Designing a minibinder against an unannotated Actinomycetota protein

A glutamate sits at the end of a short helix on this target, an unannotated protein from Actinomycetota, with an aspartate next door and a patch of leucines and valines close by. The sequence used here may be just one domain of the protein. Every structure below is a model, and every verdict on binding is a prediction rather than a measurement.

Target sequence: MTLKWASSLDGRAAANDGTSKWISGPESRADSHLRRSNVDAILVGTGTVLADDPELTARKPDGTLYEHQPLRVVIGESELPASARVFNSDAETVHLRTHSLHGVLAALWQEDVKHVWVEGGPTVASNFARLGLVDEYLVYLAPTLLGGARTAIADLGVTTMTEAKSLDFVEIKQLGADILIRATERGN

Starting binder: QSLTERVEAIKEALERAFPGESEVVEEAIQVIREFGEDADEEEIIEIVRVHIVLRRYRERRRRRRRQ

Structure prediction before any mutation:
């Protein structure tokens, strides 16, 4: 399972007024869309659908769809409007009305949906990380400072440094003005 | 009460809720037994439903590849 986010250098997903377009530059967005085209599923919470109305498709830089579109997985109990862009005809979508993250990943695996790419929001992202379910972190860092309270990752339940999740950087790459970091959990 | 005992206790309810899906139900139960020790009846039913939804997606995807 890959956990992906984009943030300001100081770890924010949005300005205090809620605006977030565009934290990452076009090269970072092109890289993420190429990676989406190579996974089995993209997963978000219902909160992200309600807040951002995302399409969650994989598009080439010219705006056309890649041939492979991952399954769009929405998790959570909230009702979603039928008009949400995530339900359009560009790719298949399932809404799984559950809050069992282990159960969802196990069911996806059983049904040959093996590479799951999680795009958040911050609460869903933190819950996957808190439960130790993340194999790979993929972070796009923009060269900007936002400050404020709108963090890219929510509470992980870490209260002391001995509880911190230690990572190893396995790839660091410049993407236009941004930096891509790929990381894995340190083996204990 | 163990997860296995809870699942056996509700097996009739699962078969009523998901008629004609016995194979997928049994496969979902095996997955739930592996890590769902704290799951209650509602969570078990939710996860069985998740497996059924995803099985149907997999079957549609396999048909499209053959066409």
């Amino acid at each position: 399972m890959t956990l992906k986010w984009a943030s300001s250098l100081d770890g924010r997903a949005a300005a205090n007024d809620g605006t977030s377009k565009w934290i990452s530059g076009p090269e970072s967005r092109a890289d993420s869309h190429l990676r989406r085209s190579n996974v089995d599923a993209i997963l978000v919470g219902t909160g992200t659908v309600l807040a951002d109305d995302p399409e969650l498709t994989a598009r080439k830089p010219d705006g056309t769809l890649y041939e492979h579109q991952p399954l769009r997985v929405v998790i959570g109990e909230s009702e979603l409007p039928a008009s949400a862009r995530v339900f359009n005809s560009d790719a298949e979508t399932v809404h799984l009305r559950t809050h069992s993250l282990h159960g969802v990943l196990a069911a996806l695996w059983q049904e040959d949906v093996k590479h799951v790419w999680v795009e958040g929001g911050p609460t869903v992202a933190s819950n996957f990380a808190r439960l130790g379910l993340v194999d790979e972190y993929l972070v796009y860092l923009a060269p900007t400072l936002l400050g404020g309270a709108r963090t890219a990752i929510a509470d992980l339940g870490v209260t002391t440094m001995t509880e911190a999740k230690s990572l190893d950087f396995v790839e660091i790459k410049q993407l236009g003005a941004d930096i891509l970091i790929r990381a894995t959990e340190r083996g204990n | 009460q163990s997860l296995t005992e809870r699942v056996e206790a509700i097996k009739e309810a699962l078969e009523r809720a998901f008629p004609g899906e016995s194979e997928v139900v049994e496969e979902a139960i095996q997955v739930i037994r592996e890590f769902g020790e704290d799951a209650d009846e509602e969570e078990i039913i939710e996860i069985v439903r998740v497996h059924i939804v995803l099985r149907r997606y997999r079957e549609r995807r396999r048909r499209r590849r053959r066409q």

That glutamate is the target's Glu111. The 67-residue binder lays its third helix across the site, with its second helix and the following loop alongside. Substitutions are always in the binder, and residues numbered above 67 always belong to the target. Each candidate is made from, and compared with, the best design so far, called the parent sequence.

1. The first candidate combines Glu43→Arg, Arg55→His and Arg58→Glu on the third helix. Glu43 hydrogen-bonds to the target's Ser100, both arginines form salt bridges with Glu111, and Arg58 also pairs with Asp112. The combination ranks worse. His55 still rests against Glu111, but the salt bridges are gone, and Arg43 and Glu58 only graze the target. Adding an acid beside an acidic patch may hurt, though no one substitution can be singled out.

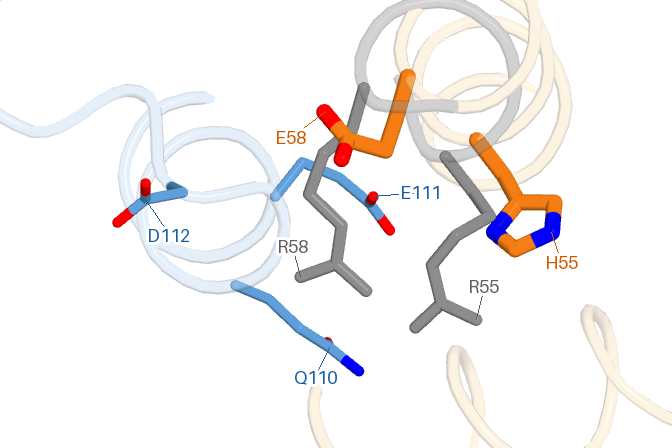
Arg58→Glu and Arg55→His near Gln110, Glu111 and Asp112, with old side chains in gray, new ones in orange and target residues in blue. The close-ups each come from a single predicted structure, whose polar contacts are dashed; the description keeps to bonds found in a majority of the models.

2. Next come Glu43→Asn, His51→Thr and Tyr57→Arg. In the parent sequence, Glu43 meets Ser100, His51 lies against Ala107 and Gln110, and Tyr57 covers Leu71, Glu92 and Val113. Predicted affinity decreases. The model cannot place this candidate reliably, so the cost of losing two rings from the interface is only a plausible explanation.

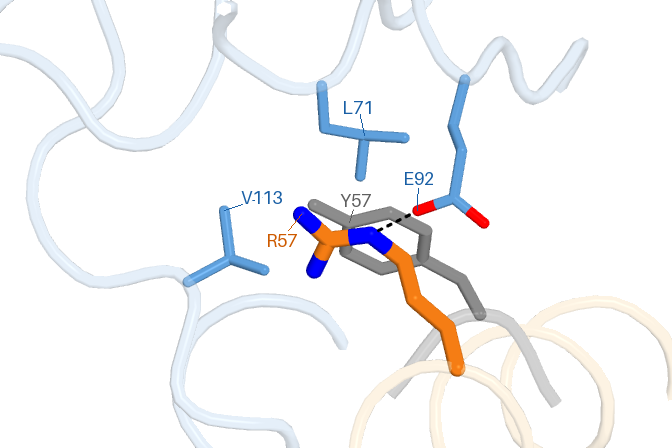
Tyr57→Arg beside the target's Leu71, Glu92 and Val113.

3. Glu27→Asn removes a second-helix negative charge that sits close to the target's Glu111. It is predicted to be deleterious. Asn27 settles against Gln110, while the binder's Val31 loses Gln110 and Ile47 loses Ser100. Those losses may outweigh any relief from charge repulsion.

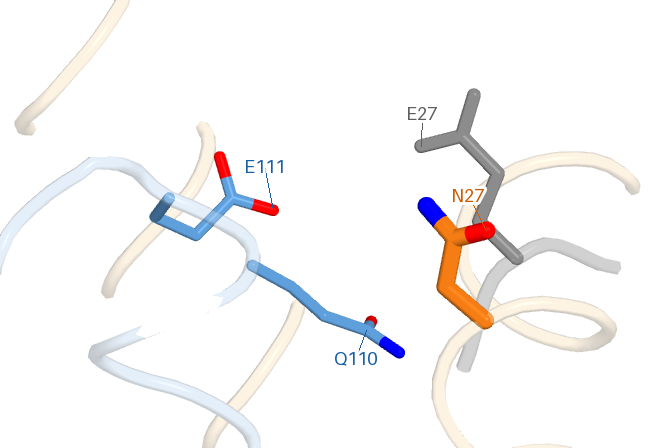
Glu27→Asn with the target's Gln110 and Glu111.

4. Leu54→Val shortens a side chain in the middle of the third helix that nestles against Ala107, Leu108 and Glu111. This candidate ranks worse, and its placement is uncertain. Valine has less reach than leucine and favors helices less, and either could matter.

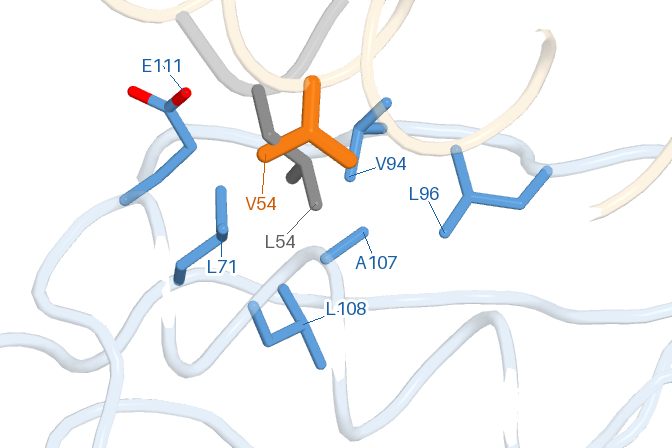
Leu54→Val among the target's Leu71, Val94, Leu96, Ala107, Leu108 and Glu111.

5. Phe35→Ala, Glu46→Asp and Tyr57→Ile arrive together. Phe35 reaches from the loop to Gly103 and Ala106, Glu46 brushes Arg97 and Thr98, and Tyr57 lies over Leu71, Glu92 and Val113. The set is predicted to be damaging. No dependable binding mode emerges, perhaps because two broad aromatic surfaces are removed at once.

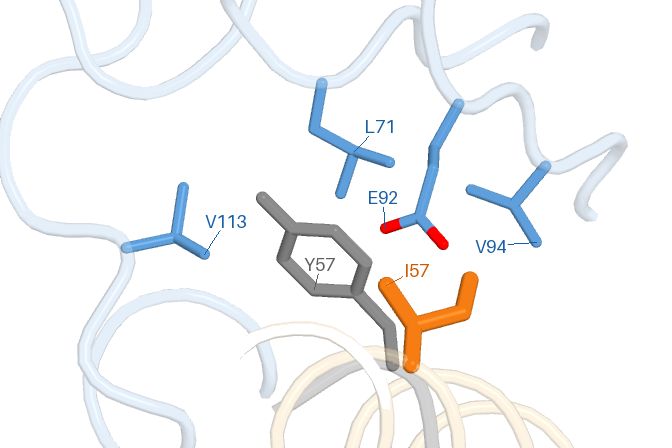
Tyr57→Ile near the target's Leu71, Glu92, Val94 and Val113.

6. Leu54→Lys puts a positive charge where leucine touches Ala107, Leu108 and Glu111. Predicted affinity decreases sharply, and the model finds no convincing arrangement. Although Glu111 is nearby, the surroundings are mostly hydrophobic, and burying a charge there is probably expensive.

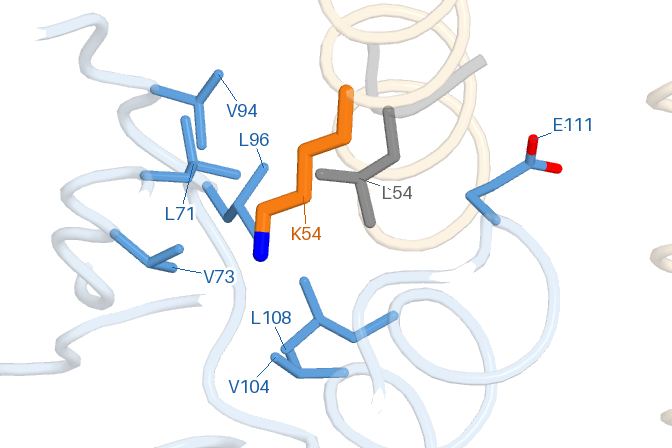
Leu54→Lys, overlaid on the parent's pose, with target residues including Val94, Leu96, Leu108 and Glu111.

7. Leu54→Val returns alongside Arg60→Ala. The leucine sits against Ala107, Leu108 and Glu111, and the arginine forms a salt bridge with Glu92 in a target loop. The pair ranks far worse, again without a trustworthy pose. The drop exceeds that for valine alone, suggesting that Arg60 contributes too.

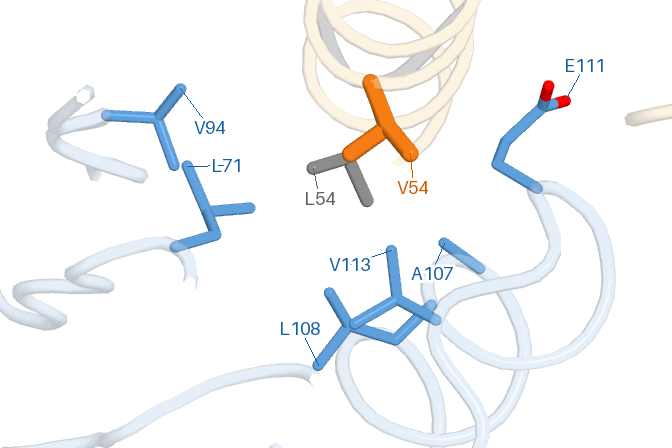
Leu54→Val, overlaid on the parent's pose, with target residues including Ala107, Leu108 and Glu111.

8. Arg58→Ala trims the side chain that lies along Glu111 and forms salt bridges with it and Asp112. The substitution is predicted to be beneficial, and this candidate becomes the parent sequence. Ala58 still touches Glu111. Elsewhere, Arg61 hydrogen-bonds to the Glu111 backbone, His51 trades packing on Gln110 for a hydrogen bond, Val50 gains Thr98, and Leu54 leaves Glu111. Exposed salt bridges often contribute little, and a small, helix-friendly alanine may let the helix seat better.

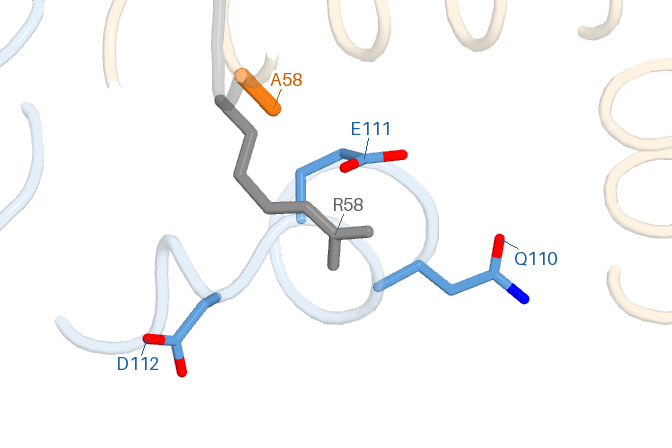
Arg58→Ala facing the target's Gln110, Glu111 and Asp112.

9. This candidate pairs Ile45→Glu with His51→Phe. Ile45 has no consistent contact with the target, while His51 touches Ala107 and hydrogen-bonds to Gln110. Predicted affinity increases, and both substitutions are carried forward. Phe51 spreads over Ala106, Ala107 and Gln110, and Glu45 stays off the interface. A nonpolar ring plausibly suits this alanine-rich helix face, though neither change is tested alone.

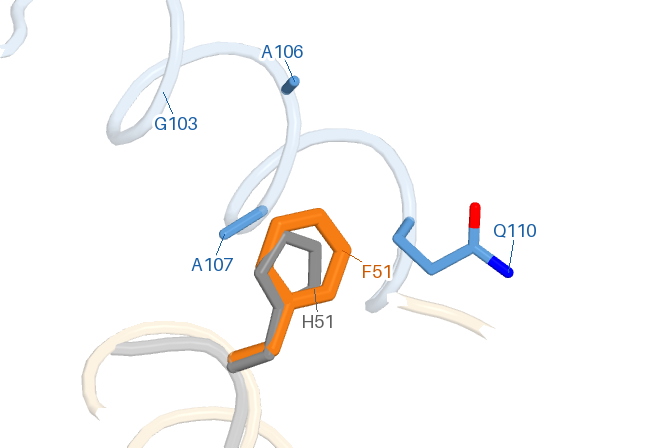
His51→Phe against the target's Gly103, Ala106, Ala107 and Gln110.

10. Lys11→Arg, Gly36→Pro and Glu46→Asp are tried together. Neither Lys11 in the first helix nor Gly36 in the loop keeps hold of the target, whereas Glu46 hydrogen-bonds to Thr98 and sits near the like-charged Glu77. The candidate ranks better and takes over as the parent sequence. Pro36 now meets His102, and the binder's Glu37 reaches His102 and Leu131. Asp46 gives up Thr98 but stays near Glu77, and Arg11 remains off the interface. Proline may steady the loop against the target, but the credit belongs to the set.

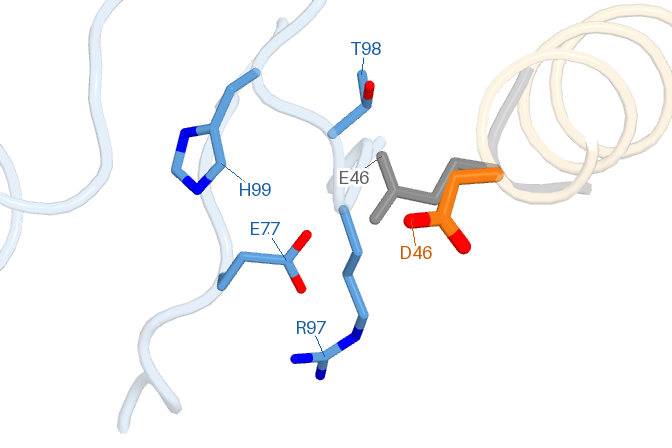
Glu46→Asp near the target's Glu77, Arg97, Thr98 and His99.

11. Glu27→Asn, Val31→Ala and Leu54→Val follow. Glu27 and Val31 only skim the target helix around Gln110, while Leu54 now fits against Leu96, Ala107 and Leu108. Together they are predicted to be deleterious. Asn27 hydrogen-bonds to Gln110, Ala31 makes only glancing contact, and Val54 keeps leucine's partners while adding Glu111. However, the binder's Phe35 slides from His102, Gly103 and Ala106 to Ser100, which may cost more than the new contacts return.

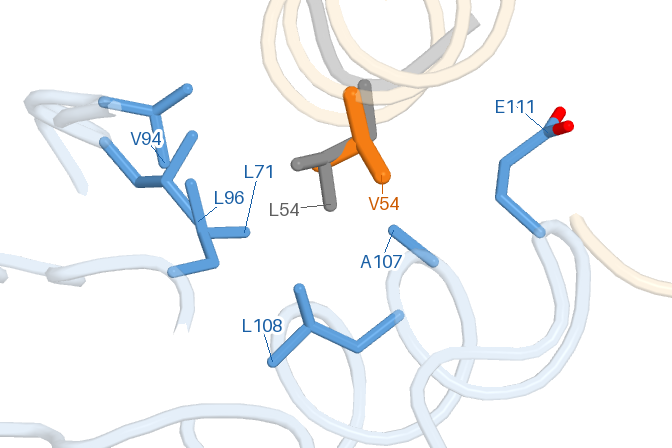
Leu54→Val with target residues including Leu96, Ala107, Leu108 and Glu111.

12. Val50→Phe and Leu54→Gln alter neighboring helical turns. Val50 touches Leu96 and Thr98, and Leu54 touches Leu96, Ala107 and Leu108. The result ranks far worse. The binder docks differently, with Phe50 on Leu105, Leu108 and Trp109, and Gln54 hydrogen-bonded to the Lys114 backbone. Extra bulk and a polar amide together probably spoil the original hydrophobic fit.

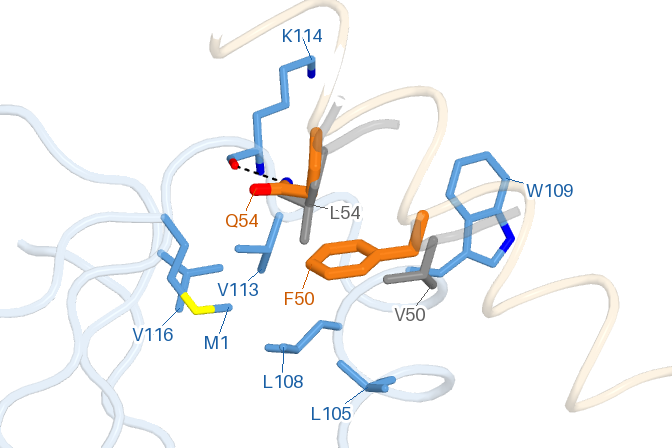
Leu54→Gln and Val50→Phe, with the old binder overlaid on the new pose, near target residues including Leu105, Leu108, Trp109 and Lys114.

13. Arg60→Ala, this time alone, replaces the salt-bridge partner of the target's Glu92. It is predicted to be strongly damaging. Ala60 makes no lasting contact, and at the far end of the interface Phe35 loses Gly103 and Ala106 while Pro36 loses His102. Fresh contacts from Glu27, Val31 and Glu43 do not compensate. The salt bridge may help hold the whole binder in register.

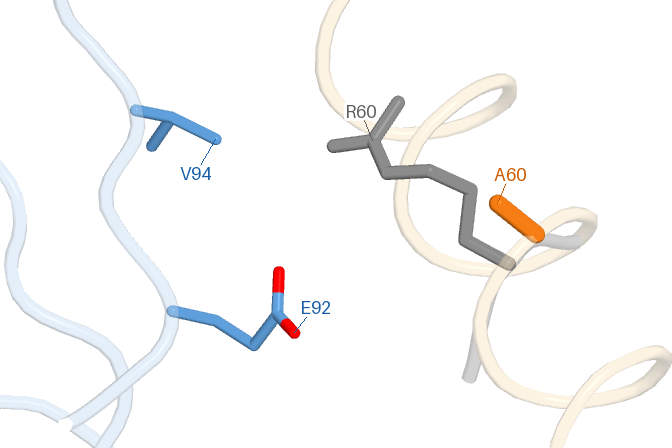
Arg60→Ala beside the target's Glu92 and Val94.

14. Val53→Glu introduces a charge where valine lies on the target's strand residues Val94 and Leu96. The change is predicted to be neutral, and the parent sequence stays. Glu53 keeps Leu96 but loses Val94. This position probably sits at the rim, where the carboxylate can face water.

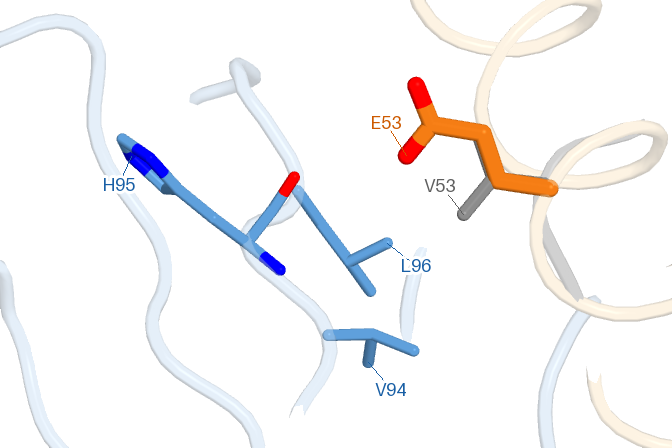
Val53→Glu next to the target's Val94, His95 and Leu96.

15. Arg60→Val puts a branched, nonpolar side chain in place of the arginine paired with Glu92. Predicted affinity decreases steeply. Val60 fails to engage the target, and Phe35 and Pro36 lose the same contacts as with alanine. The shared pattern points to a need for arginine's reach and charge.

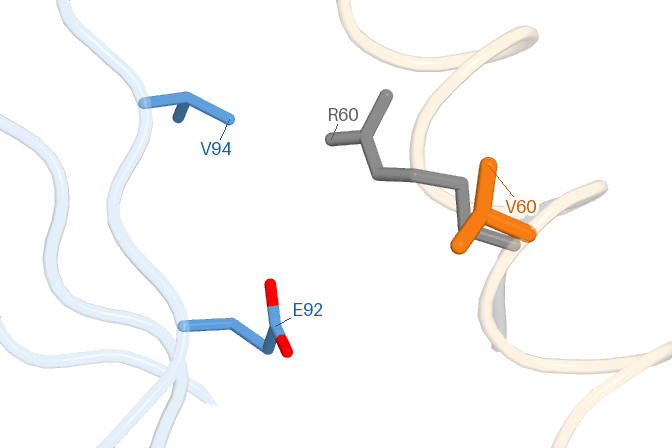
Arg60→Val beside the target's Glu92 and Val94.

16. Phe35→Met and Val53→Met bring in flexible side chains. Phe35 covers His102, Gly103 and Ala106, and Val53 rests on Val94 and Leu96. This candidate ranks worse. Met35 finds no stable partner, Met53 keeps only Leu96, Glu37 lets go of His102 and Leu131, and Leu54 loses Leu96. Since position 53 accepts glutamate, the missing ring is the likelier cause, though it is not isolated.

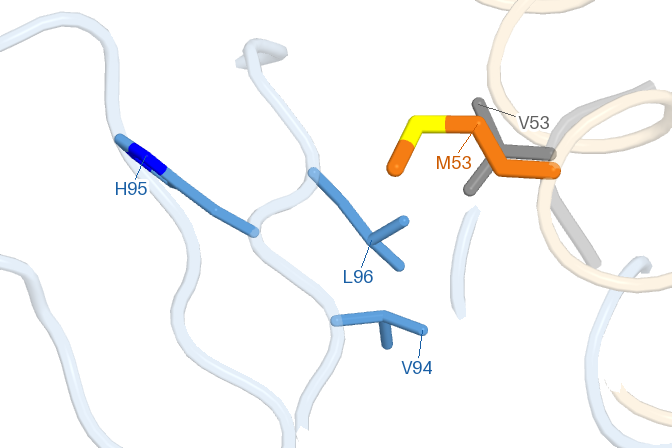
Val53→Met next to the target's Val94, His95 and Leu96.

The best design overall is candidate 10, which carries Lys11→Arg, Gly36→Pro, Ile45→Glu, Glu46→Asp, His51→Phe and Arg58→Ala. It ranks far better than the starting binder, and its interface is modeled with confidence.

Final binder: QSLTERVEAIREALERAFPGESEVVEEAIQVIREFPEDADEEEIEDIVRVFIVLRRYAERRRRRRRQ

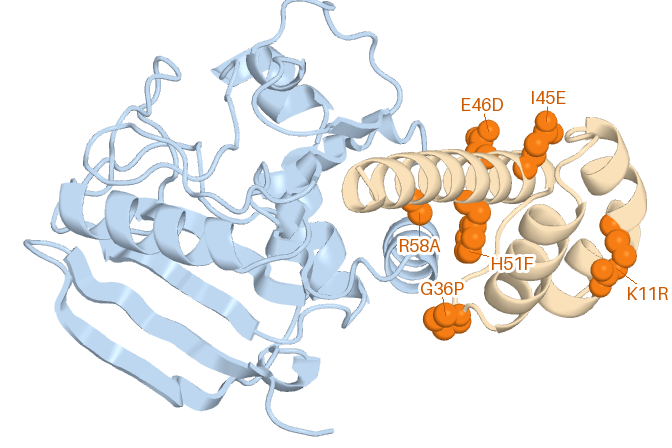
The final complex, with the target in pale blue, the binder in pale orange and side chains that differ from the start as orange spheres.

For this target, the predictions favor a helix with a hydrophobic center. Leu54 fits against the target's Leu96, Ala107 and Leu108, flanked by compact Val50 and by the rings of Phe51 on the target helix and Tyr57 on Leu71 and Glu92. At one end, the loop of Phe35, Pro36 and Glu37 gathers around the target's His102. At the other, Arg60 pairs with Glu92, joined by Arg64, while Arg55 and Arg61 engage Glu111. The evidence is firmest for leucine at 54, arginine at 60 and alanine over arginine at 58. Support for the rings and the proline comes from combined substitutions.

The predictions argue against a shorter, polar or charged residue at 54, a short nonpolar one at 60, and asparagine at 27, while position 53 has room for an acid. Charge pairs need judging individually, since the modeled interface improves without Arg58's salt bridges and suffers badly without Arg60's.